Edits to a minibinder directed at a Bacillaceae amidohydrolase

The edge of a β-strand poses two chemical problems for a binder. Its backbone amides and carbonyls need hydrogen-bond partners once water is displaced, while the nonpolar side chains nearby need a surface of complementary shape. The target here, an amidohydrolase family protein from Bacillaceae, presents such a strand beside a helix and a loop. All structures and changes in binding described below come from computation, and none from experiment.

Target sequence: MQLVVHAMGDRAIDLIVDTFYEETAWLNDAPSVRIEHAAMPTVRALQKAAKWGIGFVPQPISLFCEIESYLENLGLEKTQTLYGVQTFLQRGIATALSSDAPATSWAEAANPFVTRQAAVTRMAYDGTDLGAAERISVGQALQLYTA

Starting minibinder, 73 residues: GLRISFDRDGNAIIRVDSGQVFRIREKVDPWLYRGSDIPPDPDDEDPPSRAEVEDLFRRYPDEFDAVIIRLRN

The predicted pose of the binder on its target:
């Protein structure tokens, strides 16, 4: 049985990573703890998650769909670092992509293509640049979505 | 596996079969997930009560694939 924690902000992510930062091995073939959203991890949280095998499941479709709210609340510069899929991969964090479709304003059910497009292009629905440094390849997106 | 319970303040206590105990010192909203079901969506759904979660674990200790929690802060 896996523990799944929904946490967006730095304080919530730090709390979970600090609670479980020692090796916690009750699963053999998957992270025993995974953090959904993981929008704004600190560098310290990234280091601990990588070291202790805490998984992250970012949702770049949330940026794609809800870009106006992110810009309004955080500004462009901060928004371009959120859901940093490329950073998670480069740090060796166990990473998967998921849709946040039930929480989005889009009319259709979850569309895996939209999630992969958001991660690969780092472009919102309105063409806003979501941060090119966090782009991943199409091959990476396919692997992360199926893993 | 693992089990979730709650202290009097609503803080989560995570117990694993190895005997390790972890305390999340925040109020959390819990869900239980069976892999054959549609996963709950913590962003849009009300959680079951603490008592309901603990009762489900007591009655069906081997039926669940994940514990899902949302931090309230």
């Amino acid at each position: 049985m896996q523990l799944v924690v929904h946490a967006m902000g730095d304080r919530a992510i730090d709390l979970i990573v600090d609670t479980f930062y020692e090796e916690t091995a009750w699963l053999n073939d998957a992270p025993s703890v995974r953090i959904e959203h993981a929008a704004m991890p600190t560098v310290r949280a990234l280091q601990k998650a990588a070291k202790w095998g805490i998984g992250f499941v970012p949702q770049p479709i949330s940026l794609f769909c809800e870009i106006e709210s992110y810009l309004e609340n955080l500004g462009l510069e901060k928004t371009q670092t959120l859901y940093g899929v490329q950073t998670f991969l480069q740090r060796g964090i166990a990473t998967a992509l998921s849709s946040d479709a039930p929480a989005t304003s889009w009319a259709e059910a979850a569309n895996p293509f939209v999630t992969r497009q958001a991660a690969v292009t780092r472009m919102a629905y309105d063409g806003t640049d979501l941060g090119a440094a966090e782009r991943i390849s199409v091959g990476q997106a396919l692997q992360l979505y199926t893993a | 596996g693992l089990r979730i319970s709650f202290d009097r303040d609503g803080n989560a206590i995570i117990r694993v079969d190895s005997g390790q105990v972890f305390r999340i010192r925040e109020k959390v909203d819990p869900w239980l997930y069976r892999g054959s079901d549609i996963p709950p969506d913590p962003d849009d759904e009300d959680p079951p009560s603490r008592a309901e979660v603990e009762d489900l674990f007591r009655r069906y200790p081997d039926e669940f694939d994940a514990v899902i929690i949302r931090l309230r802060n």

In the starting model, the binder's fifth strand pairs with the target strand, with D65, V67 and I69 making backbone hydrogen bonds to target Q2, V4 and H6. Other binder side chains meet the helix at target A12, L15 and I16, and the loops at target M1, F20, T24 and W26. Each candidate is made from, and compared with, the best design so far, called the parent. Residues belong to the binder unless labelled as the target's.

1. V16L lengthens a second-strand valine that rests against target W26. Carrying this edit, the modelled complex appears about as stable as the parent's. Leucine touches the same tryptophan, while D44 loses a hydrogen bond to the backbone of target A103. The extra carbon seems to find no new partner, and valine stays.

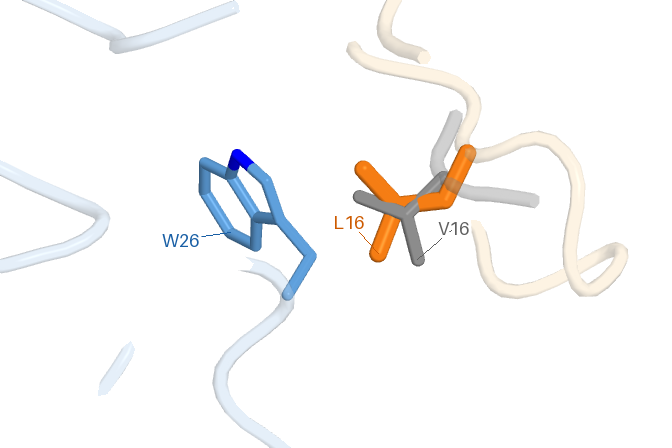
V16L beside target W26, with the old side chain in gray, the new one in orange and the target residue in blue. Here and below, any dashes link polar atoms that lie close in one sampled model; a bond that most other predictions lack is treated as absent in the text.

2. F22H replaces a third-strand phenylalanine lying against target F20 and T24. In predicted binding, the variant is severely impaired and cannot be placed reliably on the target. The smaller, more polar imidazole is probably a poor substitute for a phenyl ring on this largely nonpolar patch. F22 is retained.

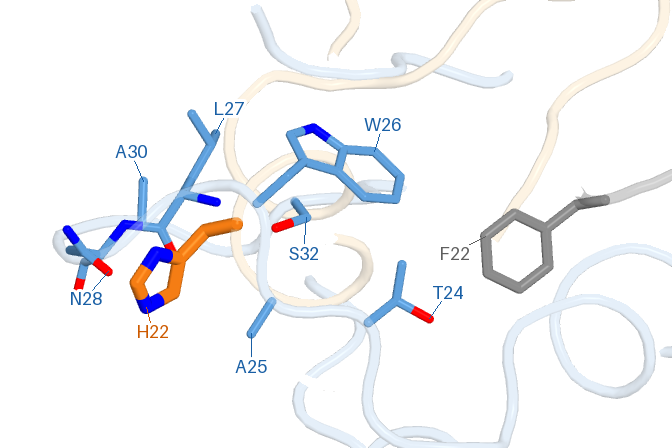
F22H superimposed on the parent's pose, near target T24, A25, W26 and L27.

3. L2Y puts a phenol in place of a first-strand leucine that contacts target M1 and W26. The edit moves computed binding essentially nowhere. Tyrosine keeps both contacts and hydrogen-bonds to the backbone of target Q2; elsewhere, F22 reaches target T19 and D44 loses its bond to target A103. The new hydrogen bond may only repay the cost of taking the hydroxyl out of water. The parent stands.

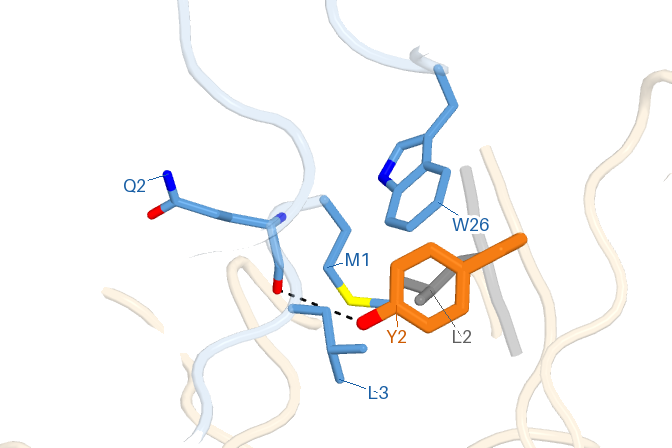
L2Y among target M1, Q2, L3 and W26.

4. L2W and R25P come together, changing the leucine on target M1 and W26 and a loop arginine with no consistent target contact. The pair is predicted to render the binder more potent at binding, and this candidate becomes the parent. W2 keeps the leucine's partners and P25 meets target L15. Meanwhile I24 leaves target L15, L71 leaves target V5, and D44 loses its bond to target A103. A broader ring or a stiffer loop could help, but this comparison cannot separate them.

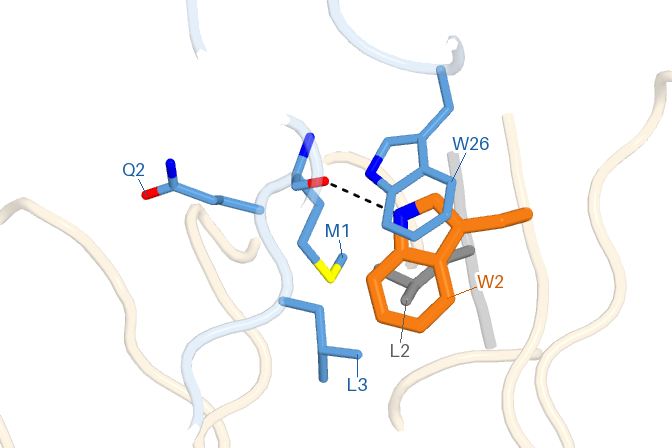
L2W with target M1, Q2, L3 and W26.

5. F57L trims a phenylalanine in the binder's helix that leans on target M1. Against the target, the variant performs better than the parent in the prediction, and the edit is carried forward. Leucine still touches target M1, while F64 withdraws from that residue and I14 gains target F20. The smaller side chain may allow the surrounding nonpolar groups to settle more comfortably.

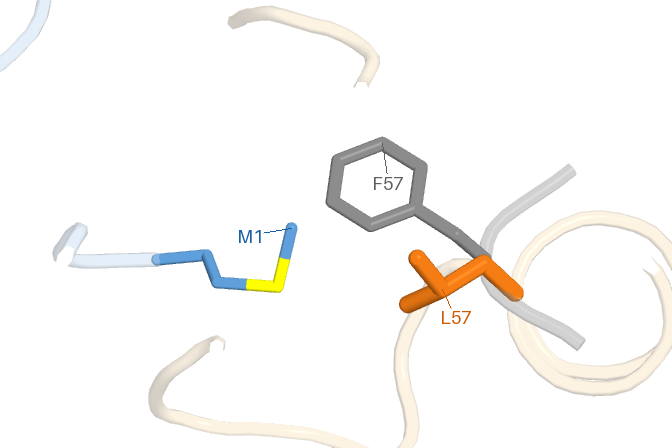
F57L next to target M1.

6. W2Y exchanges the tryptophan, which in this parent covers target M1, L3 and W26 and hydrogen-bonds to the backbone of target M1. The edit is expected to weaken the complex. Tyrosine keeps target M1 and W26 but misses target L3, and its hydrogen bond goes to the backbone of target Q2, a residue that it and A66 now touch. The indole probably spans this nonpolar cluster more fully, and W2 remains.

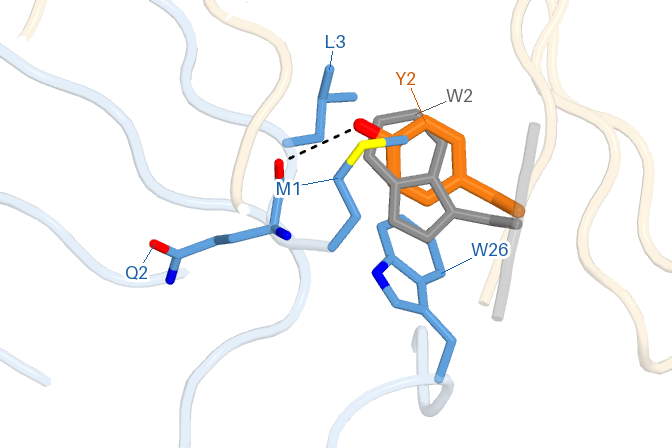
W2Y alongside target M1, Q2, L3 and W26.

7. P25M substitutes a flexible thioether chain for the loop proline on target L15. With this edit, the computed complex appears far less stable than the parent's, and no dependable binding arrangement emerges. Since methionine is also nonpolar, the loss plausibly reflects proline's compact shape or its restraint of the backbone. Proline is kept.

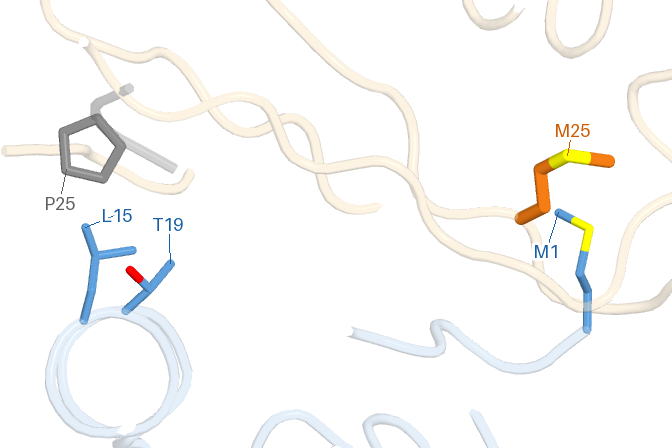
P25M overlaid on the parent's pose, with target M1, L15 and T19.

8. A66S adds a hydroxyl to a fifth-strand alanine that only grazes target M1, Q2 and V4. In terms of predicted binding, the variant is essentially unchanged. Serine is just as loosely engaged with those residues, suggesting that a small side chain here can be either polar or nonpolar. The edit is not adopted.

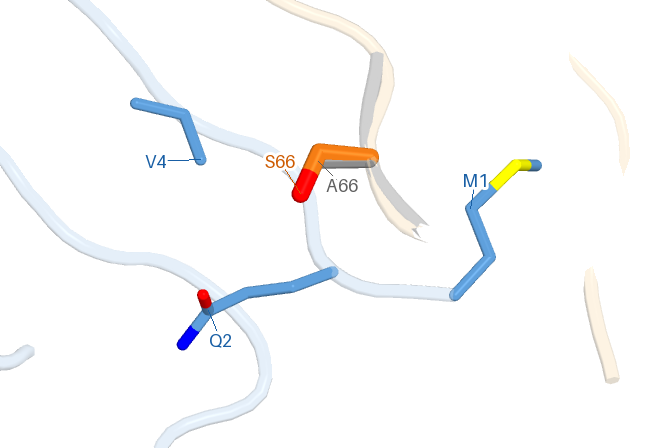
A66S near target M1, Q2 and V4.

9. P25Q places a polar amide where proline contacts target L15. The edit pushes predicted binding sharply downward, leaves the binder's placement uncertain and is discarded. That glutamine and methionine fare alike despite their different polarity points to the loss of the proline ring. The starting design docks with arginine here, however, so the dependence may be particular to this parent or these replacements.

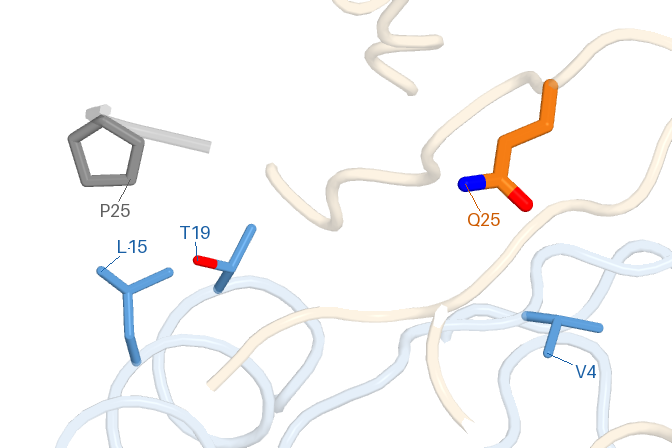
P25Q superimposed on the parent's pose, with target V4, L15 and T19.

10. A66F and L71F introduce two phenyl rings on the fifth strand, where the alanine skims target M1, Q2 and V4 and the leucine lies on target A12, L15 and I16. Together they render the binder less potent in computed binding. F66 engages target Q2 and V4, and F71 adds target V5 to the leucine's partners. The added bulk may strain the strand pairing, though neither edit can be blamed separately here, and both are dropped.

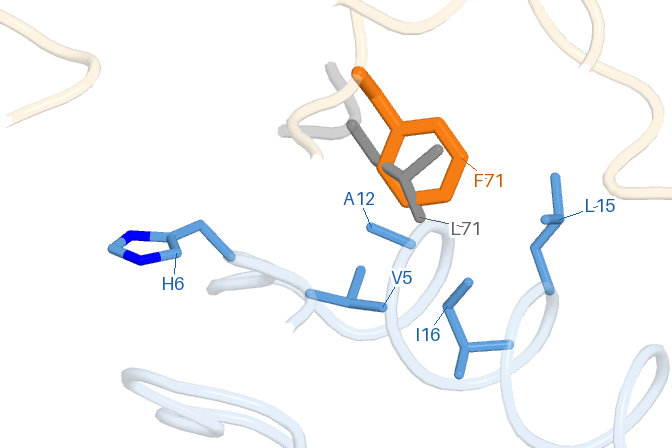
L71F among target V5, H6, A12, L15 and I16.

11. A66F now appears alone, at the alanine bordering target M1, Q2 and V4. The variant is predicted to perform worse against the target than the parent. The ring again meets target Q2 and V4, while D41 loses contact with target P102. This edit therefore carries a cost without L71F. Given that serine is tolerated, size is the likely difficulty, and alanine stays.

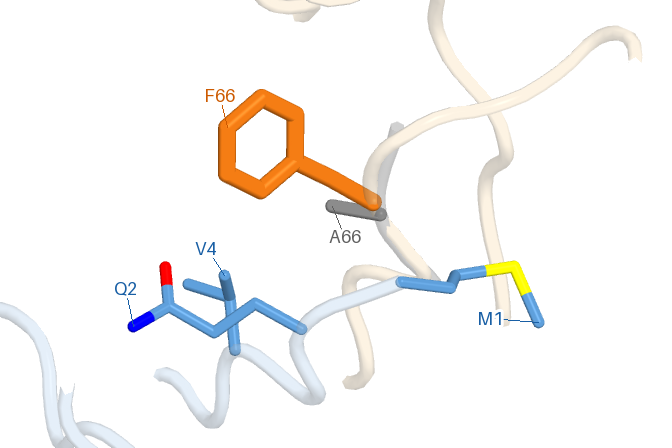
A66F beside target M1, Q2 and V4.

12. I68M replaces a branched fifth-strand residue that sits against target V4. The expected effect is a weaker complex. Methionine preserves that contact, but I14 parts from target W26 and D41 from target P102. Branching at the β-carbon favors an extended backbone, so isoleucine may hold the pairing strand in shape better. The parent is retained.

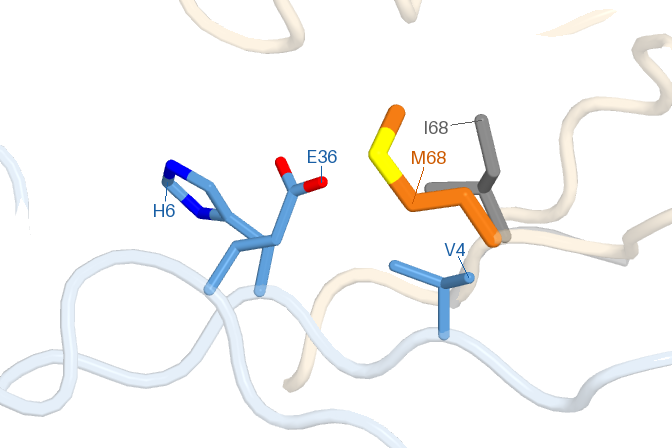
I68M with target V4, H6 and E36.

13. F64W enlarges a loop phenylalanine that makes only glancing contact with target M1. Carrying F64W, the modelled complex appears about as stable as the parent's. Tryptophan likewise hardly reaches target M1, although D43 gains a hydrogen bond to target H37 and A66 a contact with target Q2. The larger ring apparently adds little useful interface and is not carried forward.

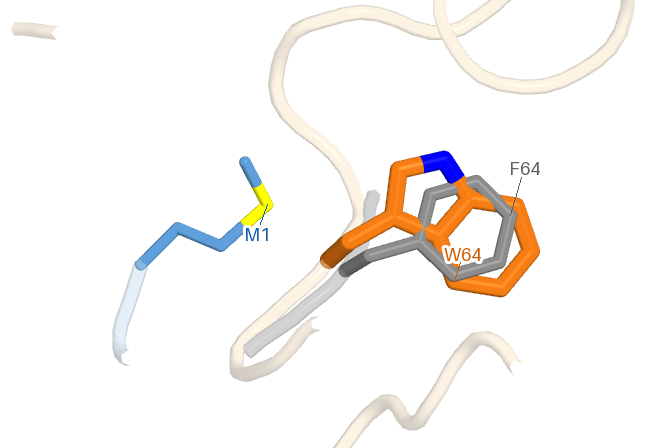
F64W near target M1.

14. E26H changes a loop glutamate that forms a salt bridge with target R11 and touches target L15. Predicted binding is improved, and this candidate becomes the parent. Histidine stays on target L15 without the salt bridge; A66 gains target Q2, while D41 loses target P102 and L71 loses target I16. These contacts do not readily explain the gain. Possibly an exposed salt bridge is worth little, and a mostly neutral ring suits the neighboring leucine better than a carboxylate does.

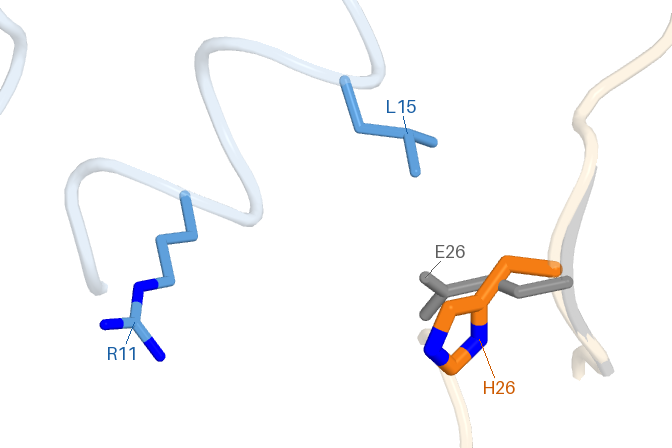
E26H beside target R11 and L15.

15. R70Q removes the charge from a fifth-strand position that just brushes target H6. The edit drives computed binding steeply downward and is rejected. The binder shifts, with Q70 contacting target V4, pairing with its backbone and hydrogen-bonding to target H6. F22 trades target T19 for target E23 and W26, I14 leaves target W26, and Q20 loses its bond to the backbone of target E23. The wider rearrangement probably costs more than the local bonds return.

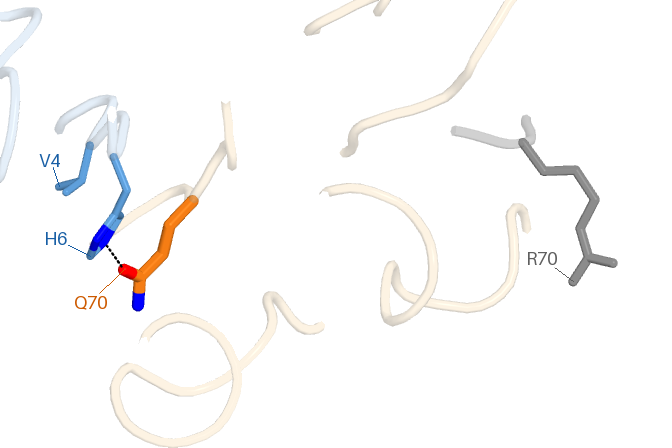
R70Q with target V4 and H6, the parent binder overlaid on the new pose.

16. W2L restores the original leucine in place of the tryptophan that spans target M1, L3 and W26 and bonds to the backbone of target M1. The reversal is predicted to make the binder less potent at binding. Leucine lacks both the hydrogen bond and the contact with target L3. I14 also loses target F20 and W26, while the contacts of Q20 and F22 shift. This single edit supports a contribution from the indole itself, and W2 is kept.

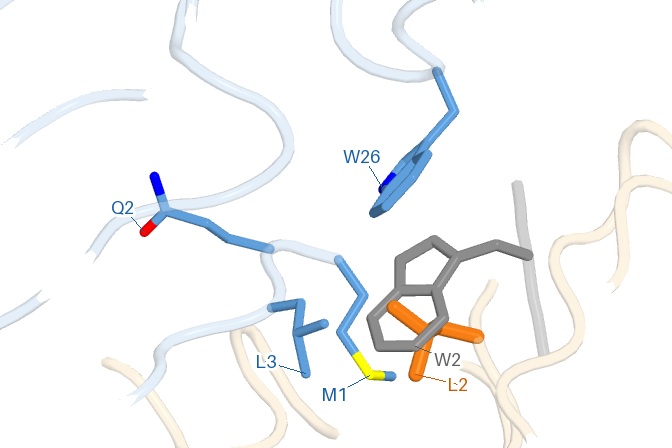
W2L among target M1, Q2, L3 and W26.

17. I69S shortens an isoleucine whose side chain lies on target L3 and V5 and whose backbone pairs with target V4 and H6. In the prediction, the variant performs far worse than the parent and has no well-defined position on the target. Serine could in principle make the same backbone bonds, so the likely losses are nonpolar packing and the strand preference of isoleucine. I69 remains.

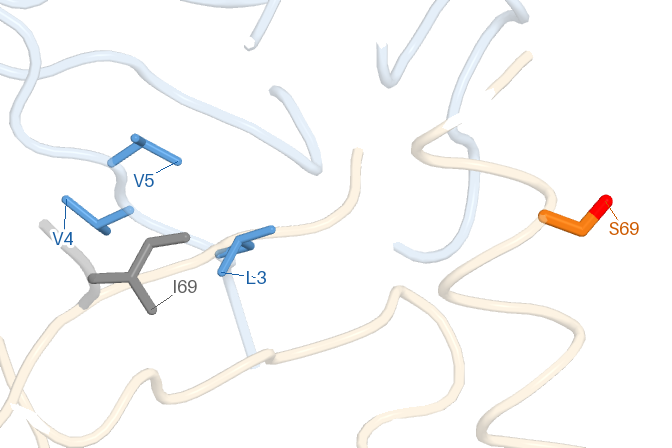
I69S overlaid on the parent's pose, with target L3, V4 and V5.

18. F64A strips the ring from the loop residue at the fringe of target M1. This edit is expected to weaken the complex. Alanine actually makes closer contact with target M1, while D43 comes near the like charge of target D100. Since tryptophan is tolerated here, a large ring may support the binder's own structure, although the contacts do not establish this. Phenylalanine stays.

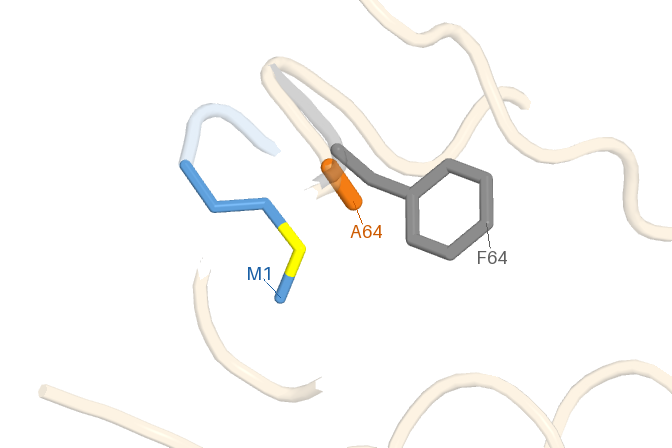
F64A next to target M1.

19. V67R puts arginine at a valine that touches target M1 and L3 and makes backbone hydrogen bonds with target Q2 and V4. Carrying V67R, the computed complex appears far less stable than the parent's, and its geometry cannot be assigned with confidence. A long, charged side chain is probably hard to accommodate among these nonpolar groups without disturbing the paired strands. The edit is discarded.

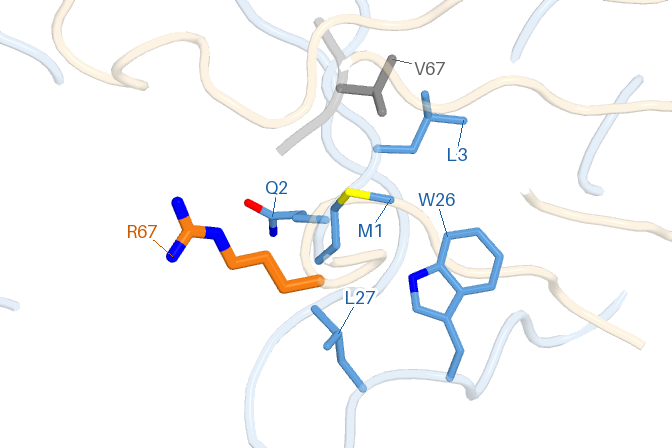
V67R superimposed on the parent's pose, with target M1, Q2, L3, W26 and L27.

The best design overall is candidate 14, which carries L2W, R25P, E26H and F57L. Its predicted binding is far better than that of the starting design, and its interface is modelled with confidence.

Final sequence: GWRISFDRDGNAIIRVDSGQVFRIPHKVDPWLYRGSDIPPDPDDEDPPSRAEVEDLLRRYPDEFDAVIIRLRN

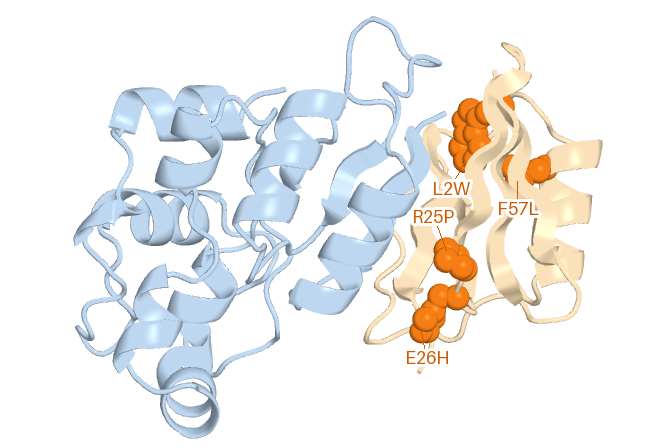
The whole final complex, with the target in pale blue, the binder in pale orange and the side chains that differ from the start as orange spheres.

For this target, the predictions favor strand pairing supported by closely fitted nonpolar side chains. D65, V67 and I69 supply the backbone bonds to target Q2, V4 and H6, and β-branched residues at binder positions 67 to 69 cover target M1, L3, V4 and V5. Beside the strand, the preferred residues are tryptophan at position 2, spanning target M1, L3 and W26, phenylalanine at 22 against target F20, and leucine at 57 against target M1. Proline at 25 and histidine at 26 suit the helix surface at target L15. Position 66 does best when small, and position 64 when large and aromatic.

The predictions disfavor polar or charged replacements at binder positions 22, 67 and 69, flexible chains in place of P25 or I68, a phenyl ring at 66, and truncation at 64. They also favor keeping R70 over glutamine, despite its slight direct contact. Added contacts or hydrogen bonds do not by themselves improve computed binding here, so each is best judged alongside its effect on the rest of the interface.